Q: A tyrosine lies between a hydrophobic patch and an arginine-bearing loop on the target, a DUF6917 domain-containing protein from Cloacibacillus. The binder is a nanobody.

Target: MILKFNRDIFYAKRDAEGEVIVVLDGKRDDRRLKIETHYARSLKKYDIHEVIVTDESDVELGGEVNKIGYICFFEVSQGGHIILGDGLYIAGDLIGRVVGFDDIHMPNHMNIIVQSQDRRSAKERGIMLGDKVSIGFIRGNS

Starting nanobody: EVQLVESGGGLVQAGGSLRLSCVASGITLSKLKNAWYRQPPGNERDWVATIFDENTVYADSVKGRFTVSRDNAKNTLYLQMNSLEPEDTATYYCWDDDADIWGQGTLVTVSS

The two are predicted to dock like this:
């Protein structure tokens, strides 16, 4: 059975949660960050991952992004599955929608790439050490 | 020609120390983000440590034993490895985010 990816079908899907352990600063316009072809990843408790934001709108699996902002390293406190289209939240603020992964060194570390029109770094956004990271279905507000 | 060259690997007994070096040539090593990775024999490549600006972050398996550092004047990234264990046996690679390239690796063998 092919499941449609919407919130009602994934009632058992648990948000992945973590804590910011490094606040990053900086942007690149020419990063050539390659997006892996996988649409989902499992996060394990205690693993450390990086969050990178892009403001490019046409991100495709197997493609490339150049315009990025650096957000954070975070340590997973509650494992779970993350999929393309999930919202990544820090301290309750939506940072962006998951559009892919750069994970050439799996299984213990990856770059999680989120898309947002706001490409500011974590430092520019005022993100702090210890802020809660949450990744899951984008919460409805309409 | 742009490349990263790792050195300092070798055979060491458990409990020993090694210092790995990664010299960049043809490019200036990033001031922003560099990392060390390793590939144990017959296994996938694992992340070891990242230095990002003034911050360092380590995989749990090496935290407290390994220290990453960068000397921009020498265009060199370092990995100080203390209290080595047989499971640290691997080929170690450095990586630079500006060039997005890998070195050829240096083999570390830790005997029991």
């Amino acid at each position: 059975m092919i499941l449609k990816f919407n919130r009602d079908i994934f009632y058992a899907k648990r948000d992945a949660e973590g804590e910011v352990i490094v606040v990053l600063d900086g942007k690149r316009d020419d990063r050539r960050l390659k997006i892996e072809t996988h649409y989902a990843r499992s996060l394990k408790k205690y693993d450390i991952h990086e969050v990178i934001v892009t403001d490019e709108s046409d991100v495709e699996l197997g493609g490339e992004v150049n315009k990025i902002g650096y957000i954070c390293f975070f340590e997973v406190s509650q494992g779970g599955h993350i999929i393309l289209g999930d919202g990544l939240y820090i301290a309750g603020d939506l940072i962006g929608r998951v559009v892919g992964f750069d994970d050439i060194h799996m299984p213990n570390h990856m770059n999680i790439i989120v898309q947002s029109q706001d490409r500011r770094s974590a430092k520019e956004r005022g993100i702090m050490l210890g802020d809660k990271v949450s990744i899951g279905f984008i919460r409805g507000n309409s | 020609e742009v490349q990263l060259v790792e050195s300092g690997g070798g055979l060491v007994q458990a409990g020993g120390s090694l210092r790995l070096s990664c010299v960049a040539s043809g490019i200036t090593l990033s001031k922003l983000k560099n990392a060390w990775y390793r590939q144990p024999p017959g296994n996938e490549r694992d992340w070891v440590a990242t230095i990002f600006d003034e911050n360092t972050v380590y995989a749990d398996s090496v935290k407290g034993r390994f220290t990453v550092s960068r000397d921009n004047a020498k265009n060199t990234l370092y990995l100080q490895m203390n209290s080595l264990e047989p499971e640290d046996t691997a080929t170690y690679y450095c990586w630079d985010d500006d060039a997005d390239i890998w070195g050829q690796g240096t083999l570390v063998t830790v005997s029991s």

How should I read what follows?

A: All structures and all shifts in binding come from computation, with no measurement to confirm them. The tyrosine is the target's Tyr70, and numbering runs sequentially along each chain, without an antibody scheme. Substitutions are always in the nanobody and are judged against the parent, the best design so far.

Q: What does Val57 to Leu do?

A: Computed binding goes down sharply. In the parent, this CDR2 valine nestles against the target's Val22, Ile48 and Phe73. The mutant cannot be placed reliably, suggesting that leucine's longer shape fits the patch poorly.

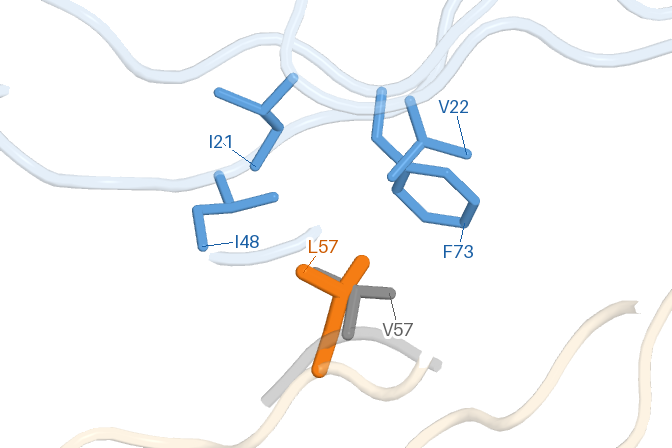
Val57 to Leu near target Val22, Ile48 and Phe73, with the old side chain gray, the new orange and target residues blue. Dashes in these pictures mark polar contacts in a single prediction; only those that persist from model to model count as bonds in the text.

Q: And Leu32 to Tyr, Lys33 to His, Ala99 to Trp and Asp100 to Gln?

A: The modelled interface deteriorates badly, leaving no dependable pose. In the parent's CDR1, Leu32 rests on target Tyr70 and Lys33 forms a salt bridge with target Glu50; the CDR3 pair only grazes the target. Losing lysine's charge may matter, but no substitution is isolated.

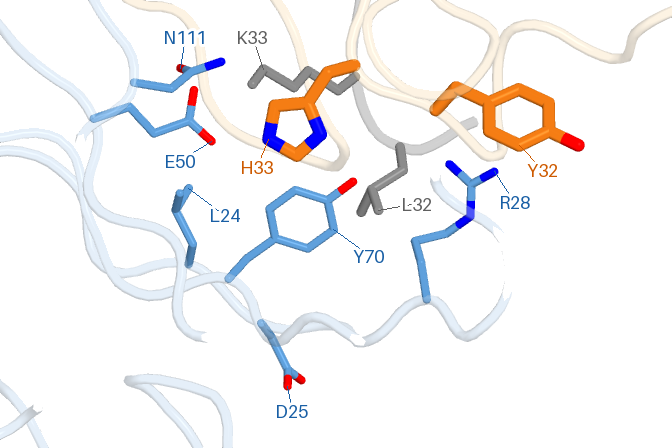
Lys33 to His and Leu32 to Tyr, overlaid on the parent's pose, near target Glu50 and Tyr70.

Q: Trp95 to Leu?

A: The predicted effect is strongly negative. This CDR3 tryptophan lies against target Arg31, and with leucine the pose becomes uncertain. A broad aromatic ring probably supports arginine better.

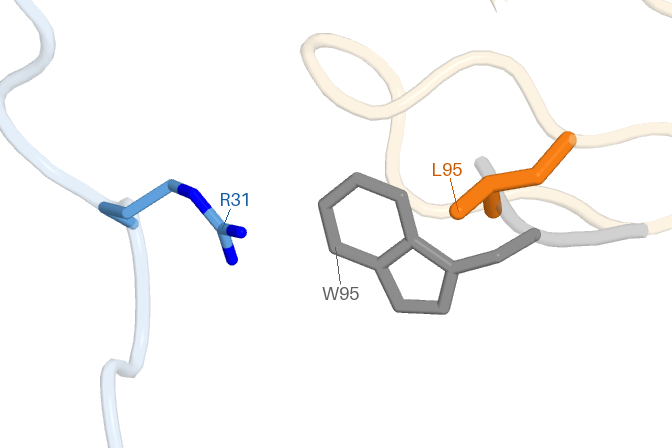
Trp95 to Leu beside target Arg31.

Q: What about Leu32 to Phe, Asn55 to Tyr, Val57 to Ile and Asp100 to Gln?

A: Computed binding goes down. Phe32 gives up the packing on target Tyr70, merely brushing Asp25 and Arg28. In CDR2, Ile57 keeps target Phe73 but loses Val22 and Ile48, while Tyr55 still meets Val22. Gln100 stays peripheral. The lost packing is a plausible cause.

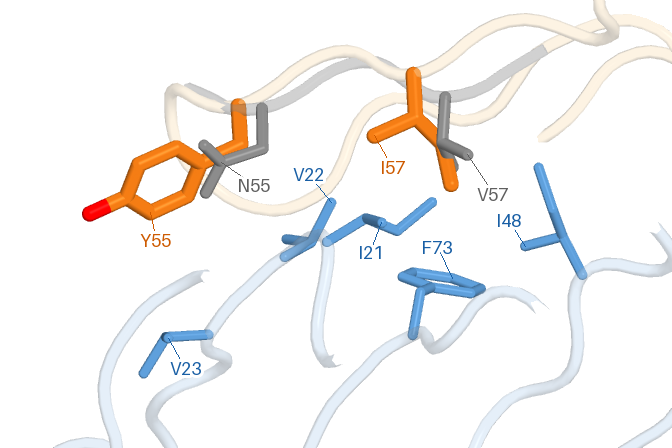
Val57 to Ile and Asn55 to Tyr near target Val22, Ile48 and Phe73.

Q: Asp97 to Ala?

A: The modelled interface deteriorates severely. The CDR3 aspartate forms a salt bridge with target Arg28, which alanine cannot do, and no trustworthy pose remains.

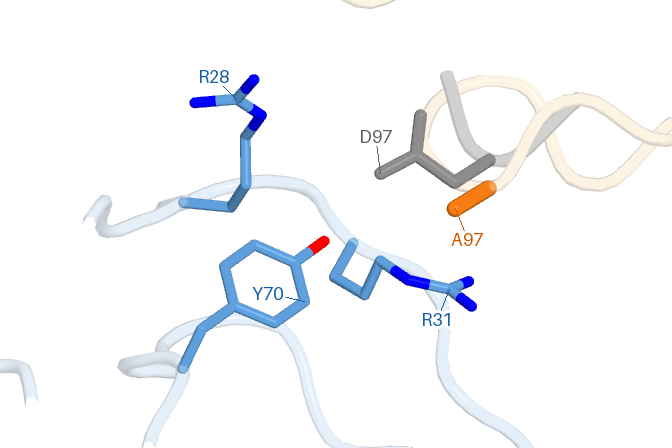
Asp97 to Ala near target Arg28, Arg31 and Tyr70.

Q: Lys33 to Gln, Phe52 to Asp, Ala99 to Ile and Asp100 to Leu?

A: This has a large negative predicted effect, with the binder's placement unresolved. Lys33's charge opposite target Glu50 disappears, and a carboxylate replaces the CDR2 ring that leans on target Leu24 and Tyr70. Either could be costly.

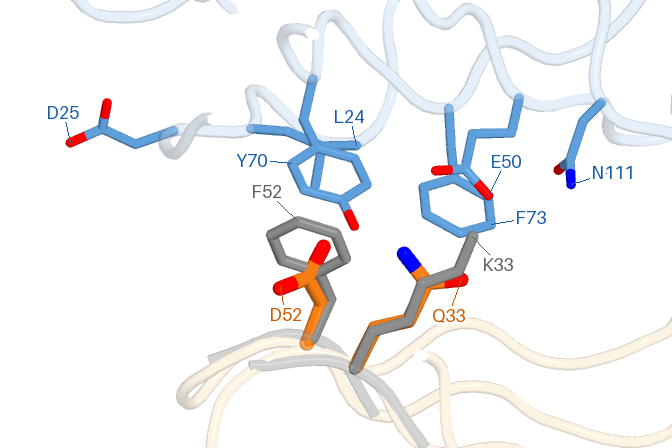
Phe52 to Asp and Lys33 to Gln, overlaid on the parent's pose, near target Leu24, Glu50 and Tyr70.

Q: How about Leu32 to Asp, Lys33 to Leu, Phe52 to Tyr and Asp98 to Ser?

A: Computed binding goes far down, and no clear pose emerges. Both residues packing on target Tyr70 become more polar, and Lys33 loses its charge. So does CDR3's Asp98, which pairs with target Arg28 and makes a backbone hydrogen bond to Arg32. Their shares cannot be separated.

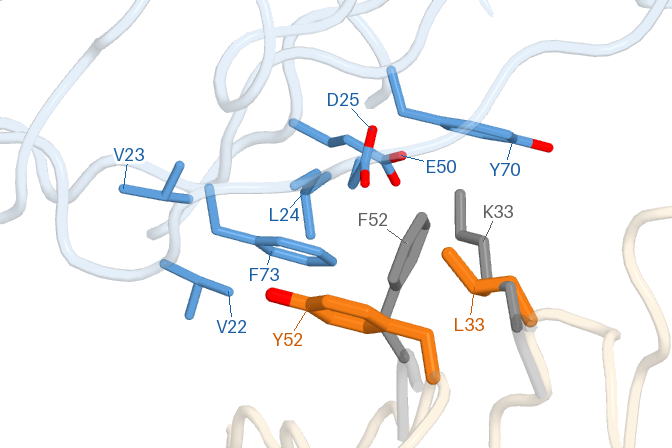
Phe52 to Tyr and Lys33 to Leu, overlaid on the parent's pose, near target Leu24, Glu50 and Tyr70.

Q: Thr50 to Val, Phe52 to Tyr, Trp95 to Asp and Asp98 to Tyr?

A: The modelled interface deteriorates greatly and has no reliable geometry. CDR2's Thr50 sits against target Phe73 in the parent, beside Phe52's patch. Valine is similar in size, so removing the ring on target Arg31 and a charge facing Arg28 seems the likelier trouble.

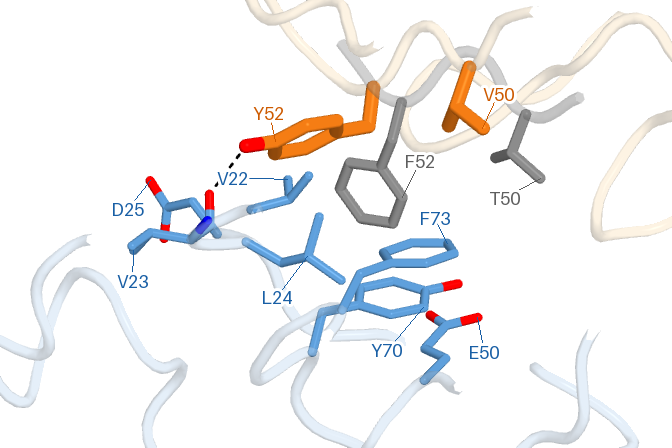
Phe52 to Tyr and Thr50 to Val near target Leu24, Tyr70 and Phe73.

Q: Asp97 to Ser?

A: Computed binding goes down steeply, with the pose in doubt. Serine can hydrogen-bond, but that apparently cannot replace the salt bridge to target Arg28.

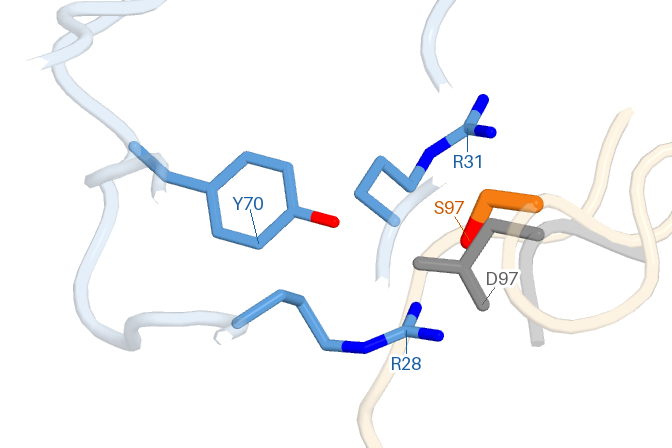
Asp97 to Ser, overlaid on the parent's pose, near target Arg28 and Arg31.

Q: Tyr58 to Met?

A: The predicted effect is about neutral. Either side chain at this CDR2 position only skims target Ile48. Framework Trp102 loses contact with target Ile104 at no evident cost. The parent stays.

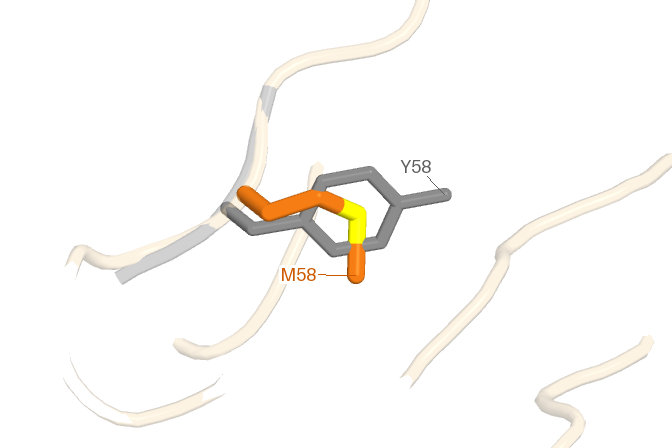
Tyr58 to Met, with no target residue close enough to draw.

Q: Ser30 to Asn, Leu32 to Ser, Asp98 to Asn and Asp100 to Arg?

A: The predicted effect is heavily negative, without a credible pose. CDR1's Ser30 has no steady contact to lose, but Leu32 packs on target Tyr70. Removing two acids and adding an arginine near target Arg28, Arg31 and Arg32 may also turn attraction into repulsion.

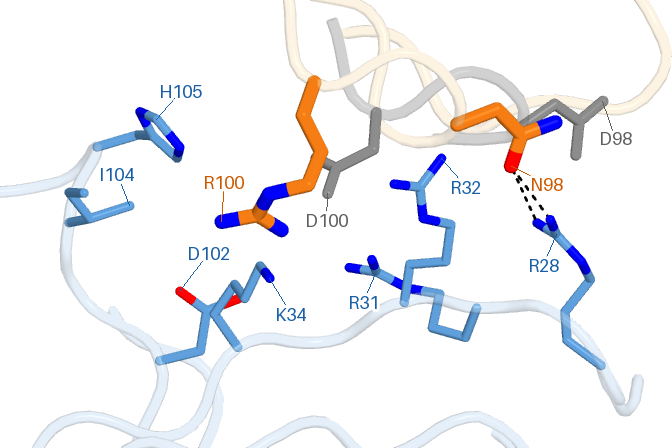
Asp100 to Arg and Asp98 to Asn near target Arg28, Arg31 and Arg32.

Q: Lys33 to Val, Thr50 to Val, Asp97 to Leu and Ala99 to Tyr?

A: The modelled interface deteriorates drastically, and the binder's position is uncertain. Hydrophobic side chains replace the salt-bridge partners of target Glu50 and Arg28, which could overwhelm anything happening at Thr50 or Ala99.

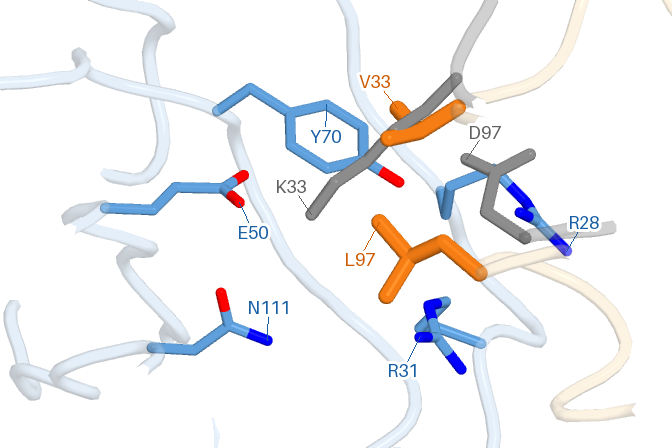
Asp97 to Leu and Lys33 to Val, overlaid on the parent's pose, near target Arg28 and Glu50.

Q: Asp97 to Asn?

A: Computed binding goes down a long way, again without a settled pose. Asparagine nearly matches aspartate's shape but is neutral. Together with alanine and serine, it points to charge as what target Arg28 needs.

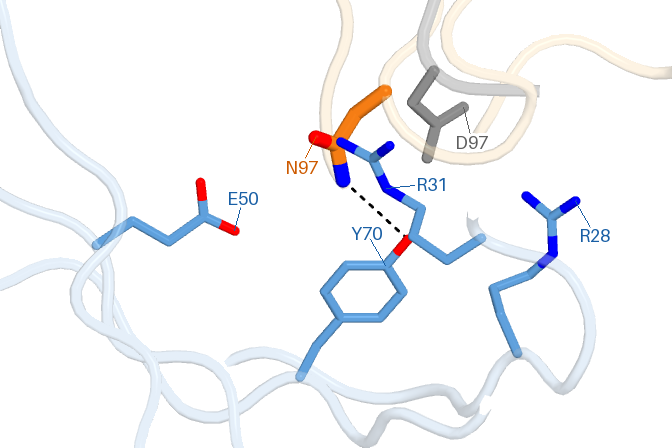
Asp97 to Asn near target Arg28 and Arg31.

Q: Leu32 to Val, Asp53 to Gly, Asp97 to Glu and Asp100 to Glu?

A: The modelled interface improves, and this mutant becomes the parent. Glu97 keeps the salt bridge to target Arg28, adds a salt bridge and packing with Arg31, and hydrogen-bonds to Tyr70. Glu100 also pairs with Arg31. Val32 still meets Tyr70, CDR2's position 53 remains without steady contact, and Trp102 leaves target Ile104. Glutamate's extra reach may explain the gain, though the substitutions come together.

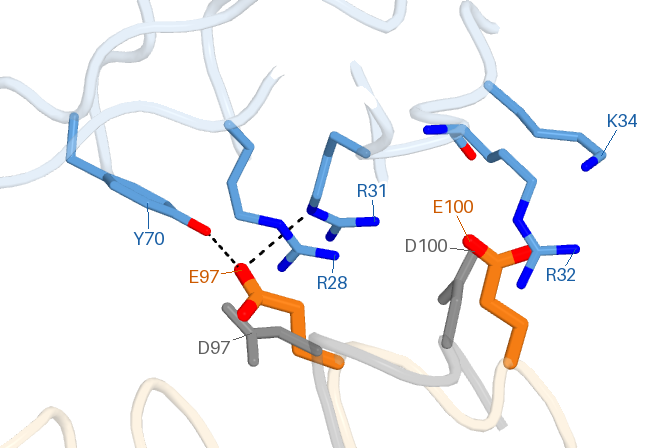
Asp97 to Glu and Asp100 to Glu near target Arg28, Arg31 and Tyr70.

Q: Lys33 to Arg?

A: The predicted effect is very negative, and the pose is no longer dependable. Lys33 pairs with target Glu50 while lying close to the like-charged Arg31. Arginine keeps the charge, so its bulkier tip may be the problem.

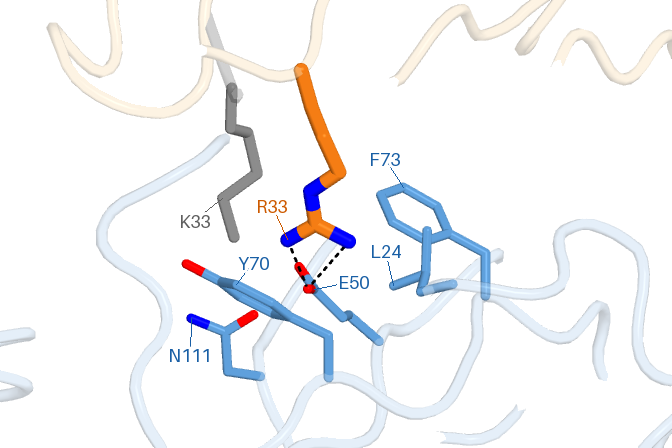
Lys33 to Arg near target Glu50 and Tyr70.

Q: Thr50 to Val, Phe52 to Ala, Tyr58 to His and Glu100 to Val?

A: Computed binding goes down dramatically, with no convincing placement. Alanine removes the ring that covers target Leu24, Tyr70 and Phe73 in this parent, and Val100 cannot pair with Arg31. Those losses look more serious than the changes at Thr50 and Tyr58, but none is tested alone.

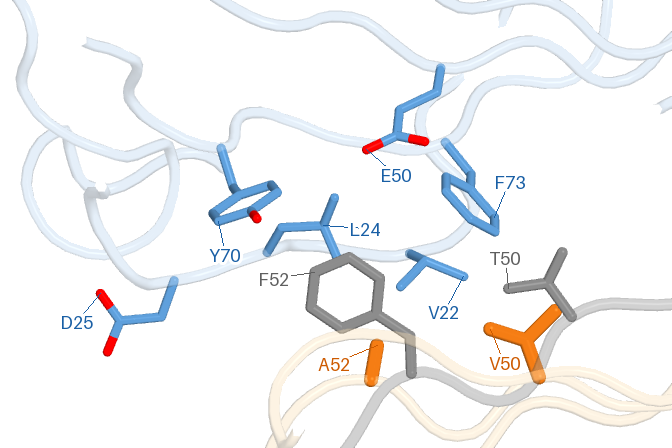
Phe52 to Ala and Thr50 to Val near target Leu24, Tyr70 and Phe73.

Q: Glu100 to Asp?

A: The predicted effect is positive, and the substitution is kept. The restored aspartate gives up the salt bridge to target Arg31 and only brushes Lys34, while framework Glu44 gains contact with target Pro107. These contacts do not clearly explain the gain, but that salt bridge appears dispensable.

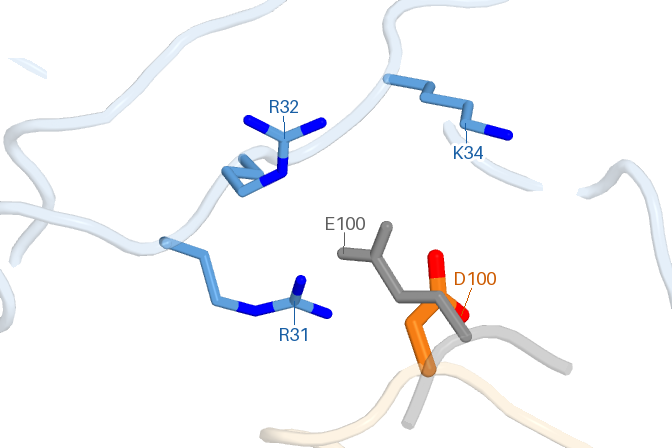
Glu100 to Asp near target Arg31, Arg32 and Lys34.

Q: Which design comes out best?

A: This last mutant, carrying Leu32 to Val, Asp53 to Gly and Asp97 to Glu. Its computed binding is far above the starting design's, though confidence in its interface is only moderate.

Final nanobody: EVQLVESGGGLVQAGGSLRLSCVASGITLSKVKNAWYRQPPGNERDWVATIFGENTVYADSVKGRFTVSRDNAKNTLYLQMNSLEPEDTATYYCWDEDADIWGQGTLVTVSS

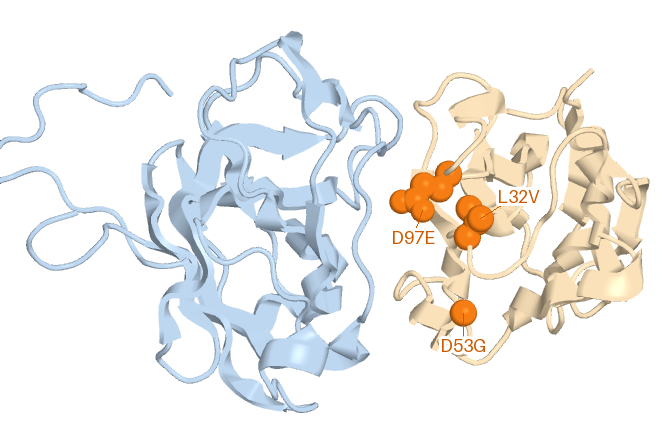
The final complex, with the target pale blue, the binder pale orange and side chains that differ from the start as orange spheres.

Q: What does this target want from a binder?

A: The predictions favor acids at binder positions 97 and 98 facing target Arg28, with Glu97 also reaching Arg31 and Tyr70. They favor lysine at 33 opposite target Glu50, and tryptophan at 95, although its packing on Arg31 is not evident in the final model. Aspartate beats glutamate at 100.

On the hydrophobic side, the best design keeps compact Val57 against target Val22, Ile48 and Phe73, Phe52 against Leu24 and Tyr70, and Thr50 against Phe73. Framework Trp47 covers target Ile48 and His109, though it is never varied.

The predictions argue against a neutral residue at 97, arginine at 33, and leucine at 57 or 95. Even substitutions that preserve charge or hydrophobicity need the right shape here.